# Mutating a nanobody against a BrnT family toxin

An aspartate on a β-strand, charged but with hydrophobic residues close by, marks this site on a BrnT family toxin from Luteibacter. The binder was a nanobody (VHH). The structures and binding effects described here, however plausible, were computed rather than measured.

Target sequence: MAIHFEWDETKALANKAKHGVSFRSALAVFLDAHALDRHDKGDHTEDRFVTLGLVQGYLLVVVYTLRHDAVRLISAREATRHEAIPYWKHRSIHARP

Starting nanobody: DVQLVESGGGLVQPGGSLRLSCAASESIIRRNNMAWYRQGPGEQRELVAVIFLYGFTVYADSVKGRFTISRDNAKNMVYLLMSNLRPEDTAVYYCNRRGGSPWGQGTQVTVSS

In silico complex, binder last:
């Protein structure tokens, strides 16, 4: 199944400089079956979505938009301690014993 | 408010097939990555499959190659096609958005010879 991902390279460089996370490495967040999703309705120009998921032992917050046939990355950063609480709580409830 | 209705379960022999259905409101189906979960007797609920808004799918290792999740936005439905069923697949199956509540009542799948 082909997945079309895109981003603005200038924004990707700024994000890496600010947060230490490359957009290419952040793509793995979409493979975390235990990731949590949120819809962000704060902007009238387009809807934004947030996925909180585990990548190589790091919990990331990835913000993206949906285009017709693509996922467009907007930002990626490590989750704060407060943000991590619901991820591990949800995973402990739904993971096999 | 949020209403998730699972259906399509039943009793089936090993090796058989079933298609589960998940009906929900348009706002749920069209705006969320959707998932199927299952809960076996005495077990915690586990993730089975996810379908993303853009059509990408992810499966638990135990069901890869046997189960297929799909979405029909026009009908506000999510499906789980289960093939080559095994006794270990016996569980109540639930659909939901990831991280969502409340849960529906689920649909029972029983695989028994």
């Amino acid at each position: 199944m082909a997945i079309h991902f895109e981003w603005d390279e200038t924004k990707a460089l700024a994000n890496k400089a600010k947060h230490g996370v490359s957009f290419r490495s952040a793509l793995a967040v979409f493979l975390d079956a235990h990731a949590l999703d949120r819809h962000d309705k704060g902007d009238h120009t387009e809807d934004r979505f947030v996925t909180l998921g585990l990548v190589q032992g790091y919990l990331l917050v990835v913000v993206y938009t949906l285009r017709h046939d693509a996922v467009r990355l907007i930002s990626a950063r490590e989750a704060t301690r407060h943000e991590a609480i619901p991820y591990w709580k949800h995973r402990s409830i739904h993971a096999r014993p | 408010d949020v209403q998730l209705v699972e259906s399509g379960g039943g009793l089936v022999q090993p090796g058989g097939s079933l298609r589960l259905s998940c009906a929900a409101s348009e706002s749920i189906i069209r705006r969320n990555n959707m998932a199927w979960y299952r809960q076996g007797p005495g077990e915690q609920r586990e993730l089975v499959a996810v379908i993303f808004l853009y059509g990408f799918t992810v499966y638990a290792d135990s069901v890869k190659g046997r189960f297929t999740i799909s979405r029909d936005n026009a009908k506000n439905m999510v499906y789980l096609l289960m093939s080559n069923l095994r006794p270990e697949d016996t569980a109540v199956y639930y659909c939901n958005r990831r991280g969502g509540s409340p849960w529906g009542q689920g649909t029972q799948v029983t695989v028994s010879s």

Numbering is sequential along each chain and follows no antibody scheme. The aspartate is target D37. All mutations were in the binder, and each trial was built on and compared with the reference, the best design up to that point.

## Trial 1: N33Y, T57Y

Binder N33, in CDR1, hydrogen-bonded to target D37 and lay against it. T57, in CDR2, had no lasting contact. Owing to N33Y and T57Y, the complex was predicted to weaken. The variant could not be placed reliably. A tyrosine may fit poorly beside the aspartate, though either mutation could have been responsible.

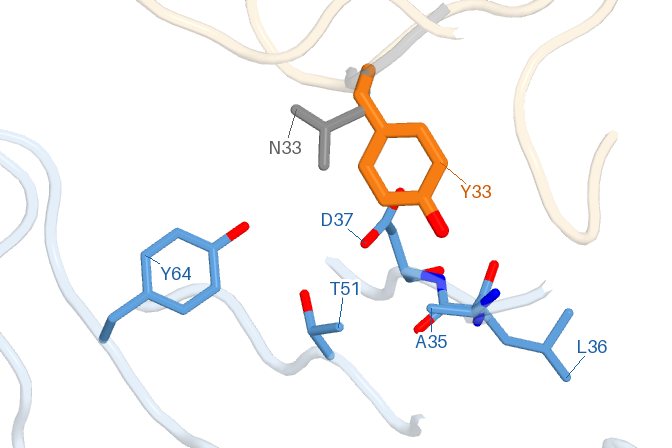
N33Y laid onto the earlier pose near target D37, T51 and Y64, with the old side chain gray, the new one orange and target residues blue. Only one of the repeated predictions is pictured each time, with dashes for its possible hydrogen bonds; the text counts only contacts that most of the models share.

## Trial 2: N33E, F56W, T57V

Binder N33 bonded to target D37, F56 in CDR2 rested on target I3 and L31, and T57 had no steady partner. Set against the reference, this variant was predicted to bind more weakly. No trustworthy pose emerged. Glutamate would bring a negative charge next to D37, a plausible penalty that could not be separated from the other mutations.

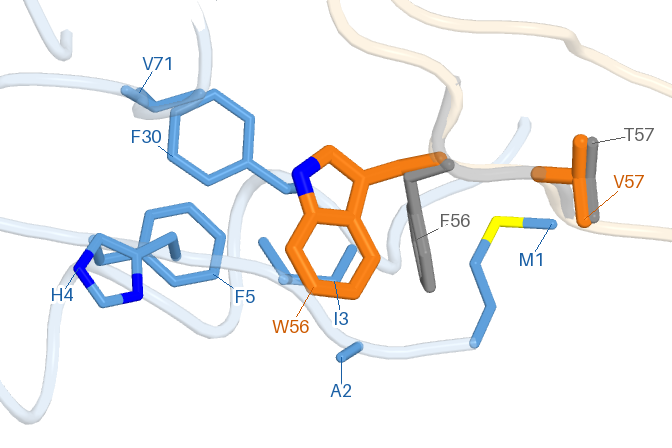
F56W and T57V laid onto the earlier pose near target I3, F5 and F30.

## Trial 3: L53Y, G55S, F56L

In CDR2, L53 lay against target F49 and L66, G55 grazed target M1, and F56 met target I3 and L31. With L53Y, G55S and F56L, predicted affinity was neither clearly raised nor lowered, and the reference stayed.

The pose shifted. Y53 only brushed L66, S55 had no steady contact, and L56 met target I3 and A70. Binder Y54 left target I3 and V71, while binder N33 and F52 reached target Y64. Gains and losses may have cancelled.

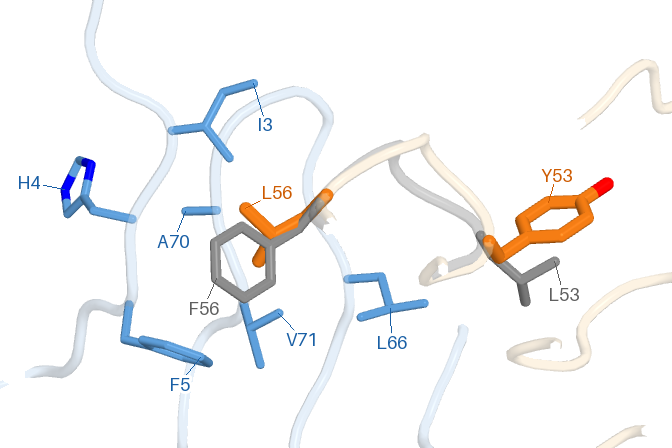
F56L and L53Y near target I3, L66 and A70, with the old binder laid onto the new pose.

## Trial 4: F52Y

Binder F52, in CDR2, leaned on target F30. As a result of F52Y, a large amount of predicted affinity was gained, and the variant became the reference.

Y52 kept the packing and added a hydrogen bond to the F30 backbone. Hydrogen bonds also appeared from binder N33 to target Y64 and from framework Y37 to target H90, although binder F56 left target I3. The added hydroxyl probably anchored the loop without sacrificing the ring's fit.

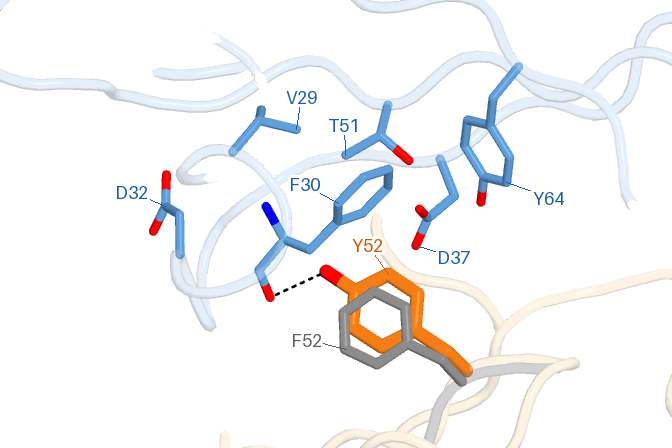
F52Y beside target V29, F30 and D32.

## Trial 5: N33A

Binder N33 now hydrogen-bonded to target D37 and Y64. Carrying N33A, the binder was predicted to bind far worse than the reference. Its pose was uncertain. Alanine has no polar side chain to offer either partner, which suggests that the amide's bonds mattered.

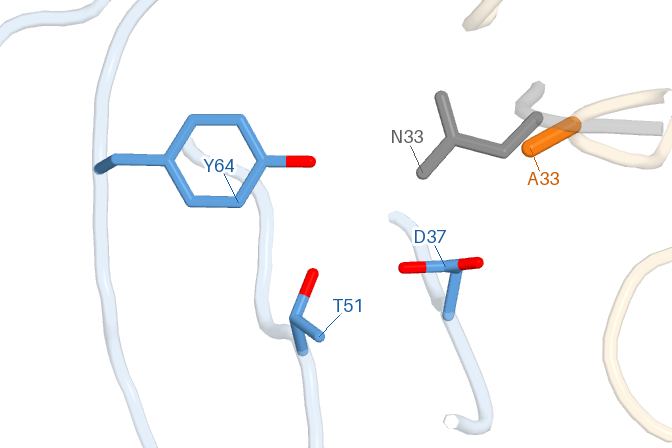
N33A near target D37, T51 and Y64.

## Trial 6: N32Y

Binder N32, in CDR1, made only glancing contact with target H39. Grafting N32Y onto the reference loosened its predicted grip. Y32 did settle against H39, but binder R31 came close to target K41. Repulsion between those positive charges may have outweighed the added packing.

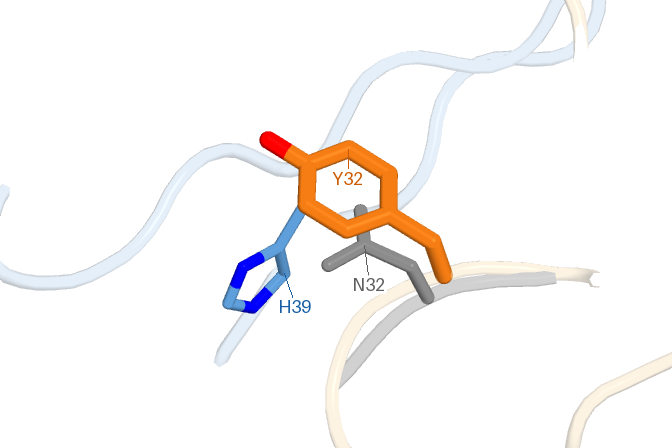
N32Y beside target H39.

## Trial 7: N33F

Binder N33 linked target D37 and Y64 through hydrogen bonds. Owing to N33F, the modelled complex weakened sharply. No dependable pose was found. Phenylalanine adds bulk and cannot replace those bonds, so hydrophobic surface was apparently no substitute here.

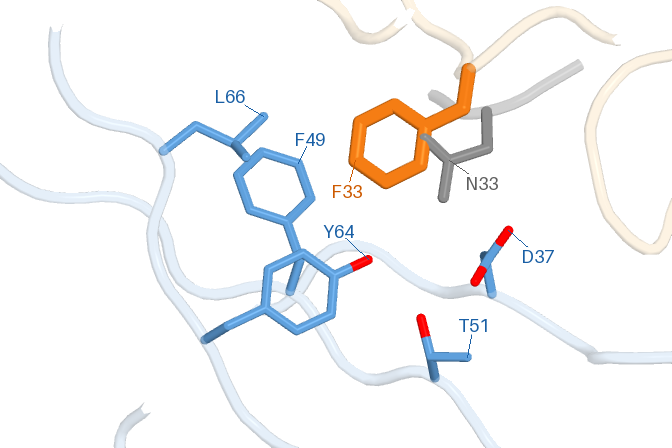
N33F among target D37, F49, Y64 and L66.

## Trial 8: R31Y, N33T

Binder R31, in CDR1, lay on target H39 and formed a salt bridge with target D47, while N33 bonded to target D37 and Y64. Between this variant and the reference, the variant was predicted to bind much more weakly.

Y31 still touched H39 but had no charge for D47. T33 kept the bond to D37 but not to Y64. Either loss could have contributed.

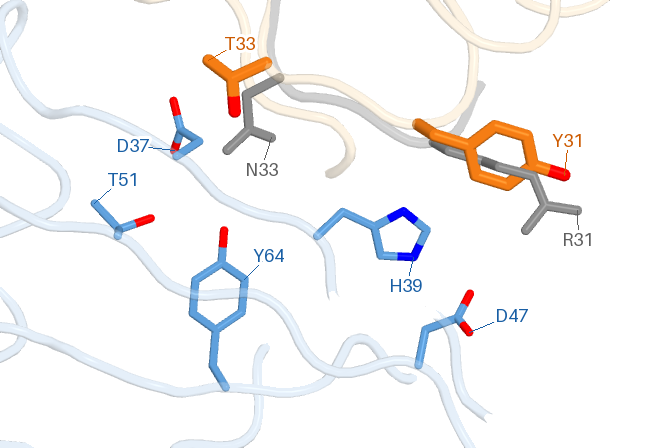
R31Y and N33T near target D37, H39, D47 and Y64.

## Trial 9: F56M, R98K

Binder F56 rested on target F30 and L31. R98, in CDR3, hydrogen-bonded to the backbone of target D32, A33 and A35 and formed a salt bridge with D37. With F56M and R98K, predicted affinity was greatly lowered.

The binder had no reliable placement. Lysine keeps the charge but lacks arginine's broad, flat array of hydrogen-bond donors. That is a likely cause, though F56M was not tested separately.

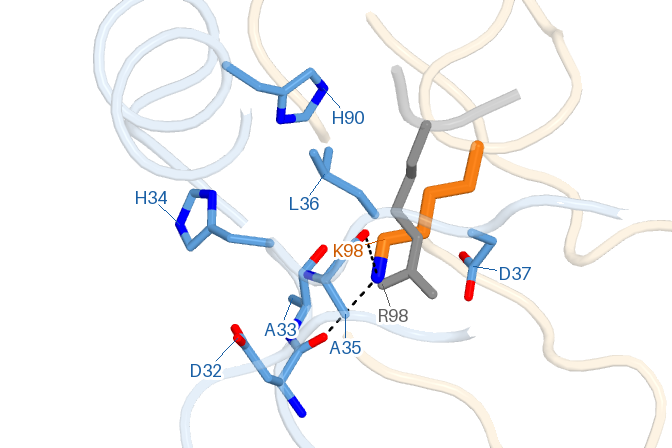
R98K near target D32, A33, A35 and D37.

## Trial 10: Y52I, R98L

Binder Y52 packed and bonded at target F30, and R98 held the target's D32–A35 loop and D37. As a result of Y52I and R98L, much predicted affinity was lost. The pose was unresolved. Both replacements are purely hydrocarbon, so they probably left polar target groups without partners.

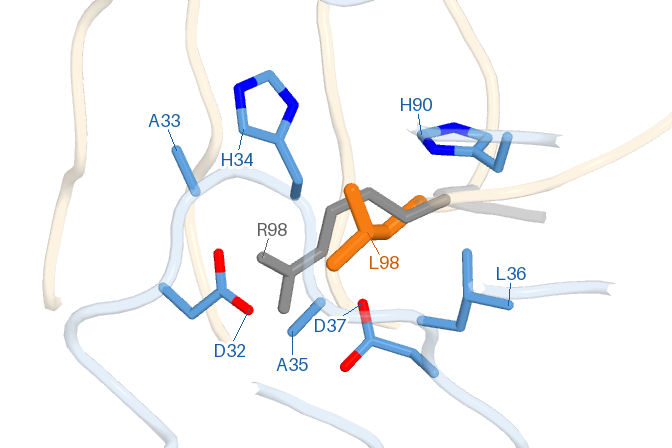
R98L laid onto the earlier pose near target D32, A35 and D37.

## Trial 11: R31K, Y54F, V58K

Binder R31 met target H39 and D47. In CDR2, Y54 lay on target I3, L66 and V71, and V58 on target A33. Carrying R31K, Y54F and V58K, the binder was predicted to bind better, and it became the reference.

K31 preserved the arginine's contacts, and K58 touched target L31 as well as A33. F54 kept its partners and added target F30 and Y64. Losing the hydroxyl may have let the ring sit deeper in this hydrophobic patch, but no mutation could be credited alone.

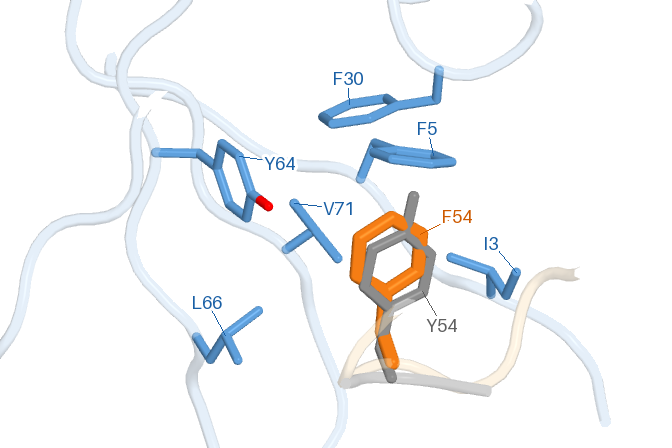
Y54F among target I3, F30, Y64, L66 and V71.

## Trial 12: F54Q, F56Y, R98N

Binder F54 filled the hydrophobic patch, F56 touched target I3, F30 and L31, and R98 engaged the target loop and D37. Grafting F54Q, F56Y and R98N onto the reference greatly loosened its predicted grip.

No convincing pose resulted. Glutamine seems ill suited to the patch, and asparagine lacks arginine's reach and charge, but their shares were unknown.

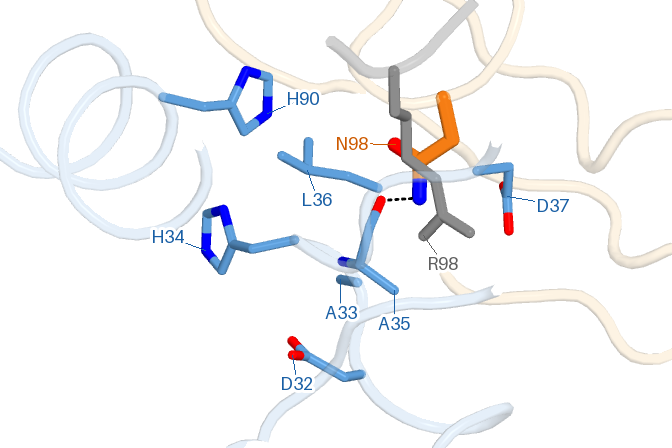
R98N near target D32, A33, A35 and D37.

## Trial 13: N32Y, K58V

Binder N32 skimmed target H39, and K58 lay across target L31 and A33. Owing to N32Y and K58V, the complex was predicted to strengthen, and this variant became the reference.

Y32 packed against target R38 and H39, V58 kept the lysine's partners, and binder F54 reached target F5. N32Y had fared worse in trial 6, where the binder still carried R31 and Y54. Its effect may depend on those neighbors, or restoring valine may have supplied the gain.

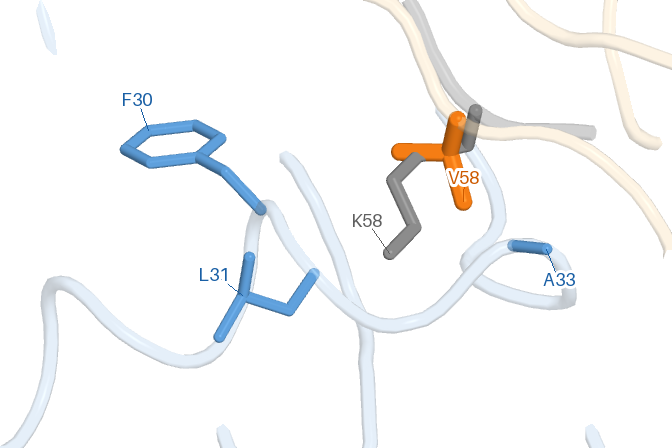
K58V beside target F30, L31 and A33.

## Trial 14: L53K, R97L, R98K

Binder L53 rested on target F49 and L66. In CDR3, R97 grazed target D37, while R98 bonded to it and to the preceding loop. Compared with the reference, this variant was predicted to bind far more weakly.

Its placement was unreliable. Lysine again stood in for R98, and another put a charge at a hydrophobic contact. Either could explain the drop, and R97L may have added to it.

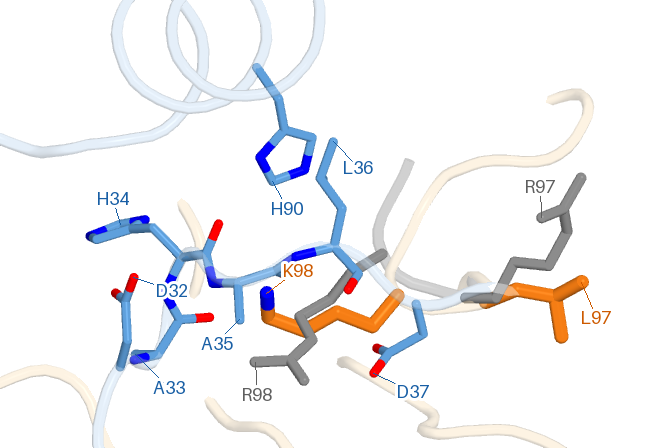
R98K and R97L laid onto the earlier pose near target A35, L36 and D37.

## Trial 15: Y52W, L53Y, G55A

Binder Y52 bonded to the target F30 backbone, L53 met target F49 and L66, and G55 had no stable contact. With Y52W, L53Y and G55A, predicted affinity was steeply lowered.

W52 kept the bond and added packing on target A35 and T51. Y53 retained only L66, A55 found no partner, and binder N33 lost target Y64. The larger residues may have displaced their neighbors despite the extra contacts.

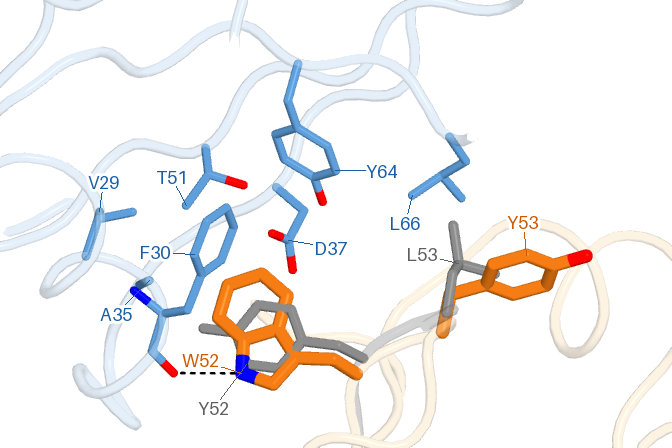
Y52W and L53Y near target F30, A35, T51 and L66.

## Trial 16: V50Y, R98I

Binder V50, in CDR2, touched target A33, and R98 held the target loop and D37. As a result of V50Y and R98I, predicted affinity fell a long way.

Y50 packed on target A35 and hydrogen-bonded to D37. I98 touched only target L36, and binder N33 lost target Y64. The tyrosine's new bond apparently could not replace the arginine's network.

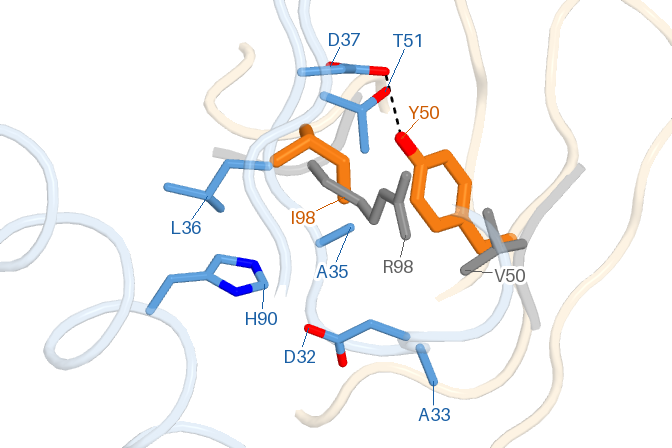
R98I and V50Y near target A35, L36 and D37.

## Trial 17: G99I

Binder G99, in CDR3, lightly touched target L36 and H90. Carrying G99I, the binder was predicted to bind far worse than the reference.

I99 packed on target D37, and binder R98 gained a backbone bond there but left L36. Binder K31 lost target H39. These changes do not readily explain so large a drop, though glycine may allow a loop shape that isoleucine resists.

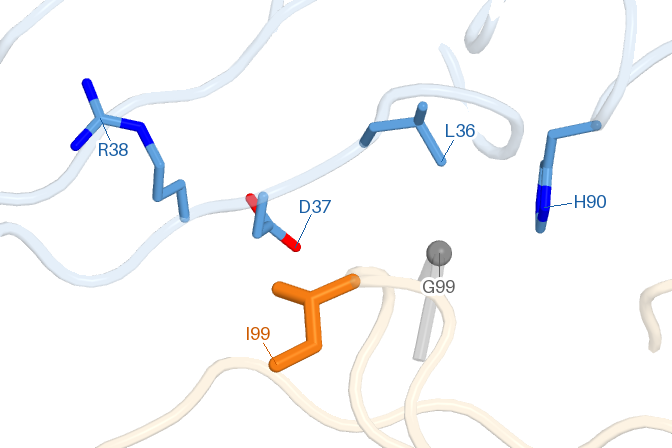
G99I near target L36, D37, R38 and H90.

## Trial 18: K31T, Y32S, N33Y

Binder K31 touched target H39, Y32 lay on target R38 and H39, and N33 bonded to target D37 and Y64. Grafting K31T, Y32S and N33Y onto the reference severely loosened its predicted grip.

T31 and S32 held no steady contacts. Y33 bonded to Y64 but merely packed against D37. Lost CDR1 packing and the missing aspartate bond probably both counted.

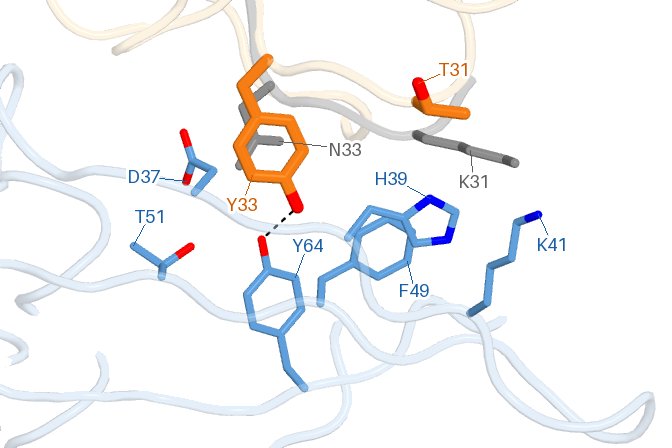
N33Y and K31T near target D37, H39 and Y64.

## Trial 19: Y52R, V58I, R98S

Binder Y52 sat at target F30, V58 on target L31 and A33, and R98 against the target loop and D37. Owing to Y52R, V58I and R98S, the modelled complex weakened greatly.

The pose shifted. R52 formed a salt bridge with D37 and bonded to target T51 and the V29 and F30 backbone. I58 kept valine's contacts, S98 touched only target L36, and CDR1 lost target H39 and Y64. Pairing with D37 from another position apparently did not compensate for releasing the loop.

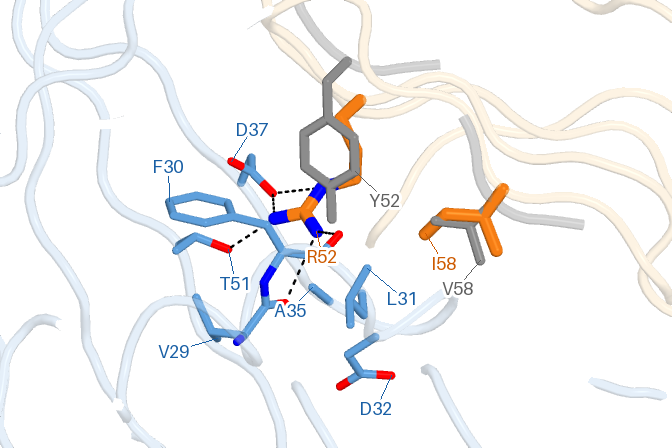
Y52R and V58I near target F30, L31, D37 and T51.

## The resulting design

The best design came from trial 13 and differed from the start by R31K, N32Y, F52Y and Y54F. It was predicted to bind far better than the starting nanobody, with a confidently modelled interface.

Final nanobody: DVQLVESGGGLVQPGGSLRLSCAASESIIRKYNMAWYRQGPGEQRELVAVIYLFGFTVYADSVKGRFTISRDNAKNMVYLLMSNLRPEDTAVYYCNRRGGSPWGQGTQVTVSS

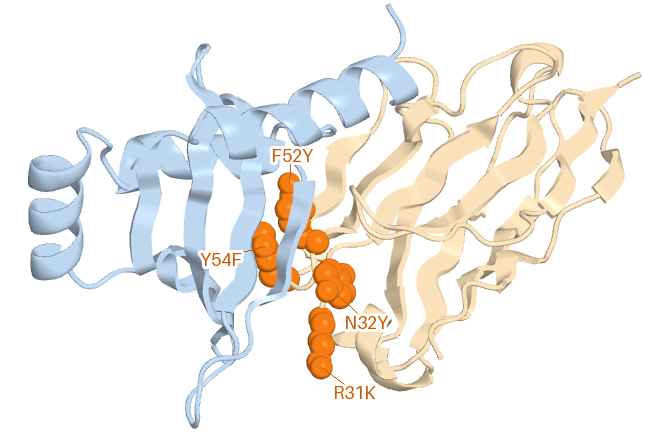
The whole final complex, with the target pale blue, the binder pale orange and side chains that differ from the start as orange spheres.

## What this target wants

The predictions favor precise polar partners around target D37. At binder position 33 they favor asparagine, which bonded to both D37 and target Y64. At 98 they favor arginine, which paired with D37 while holding the backbone of target D32, A33 and A35. Every variant replacing either residue fared worse, although R98 was never changed alone.

In CDR2 they favor tyrosine at 52, whose hydrogen bond to the target F30 backbone accompanied the clearest gain from a single mutation. Beside it, hydrophobic L53, F54, F56 and V58 covered the target surface formed by I3, F5, F30, L31, A33, F49, L66 and V71. Binder K31 and Y32 packed at target H39, though the tyrosine appeared in an improved design only with other mutations. Framework Y37, R45, E46, L47 and W103 met target H90, H94 or R96 and were left untested.

The predictions argue against replacing binder N33 or R98, or swapping G99 for a bulky residue. More tentatively, they disfavor polar or charged side chains at 53 and 54, and crowding a positive charge against target K41. Extra contacts were a poor guide when they came at the expense of the existing hydrogen bonds around target D37.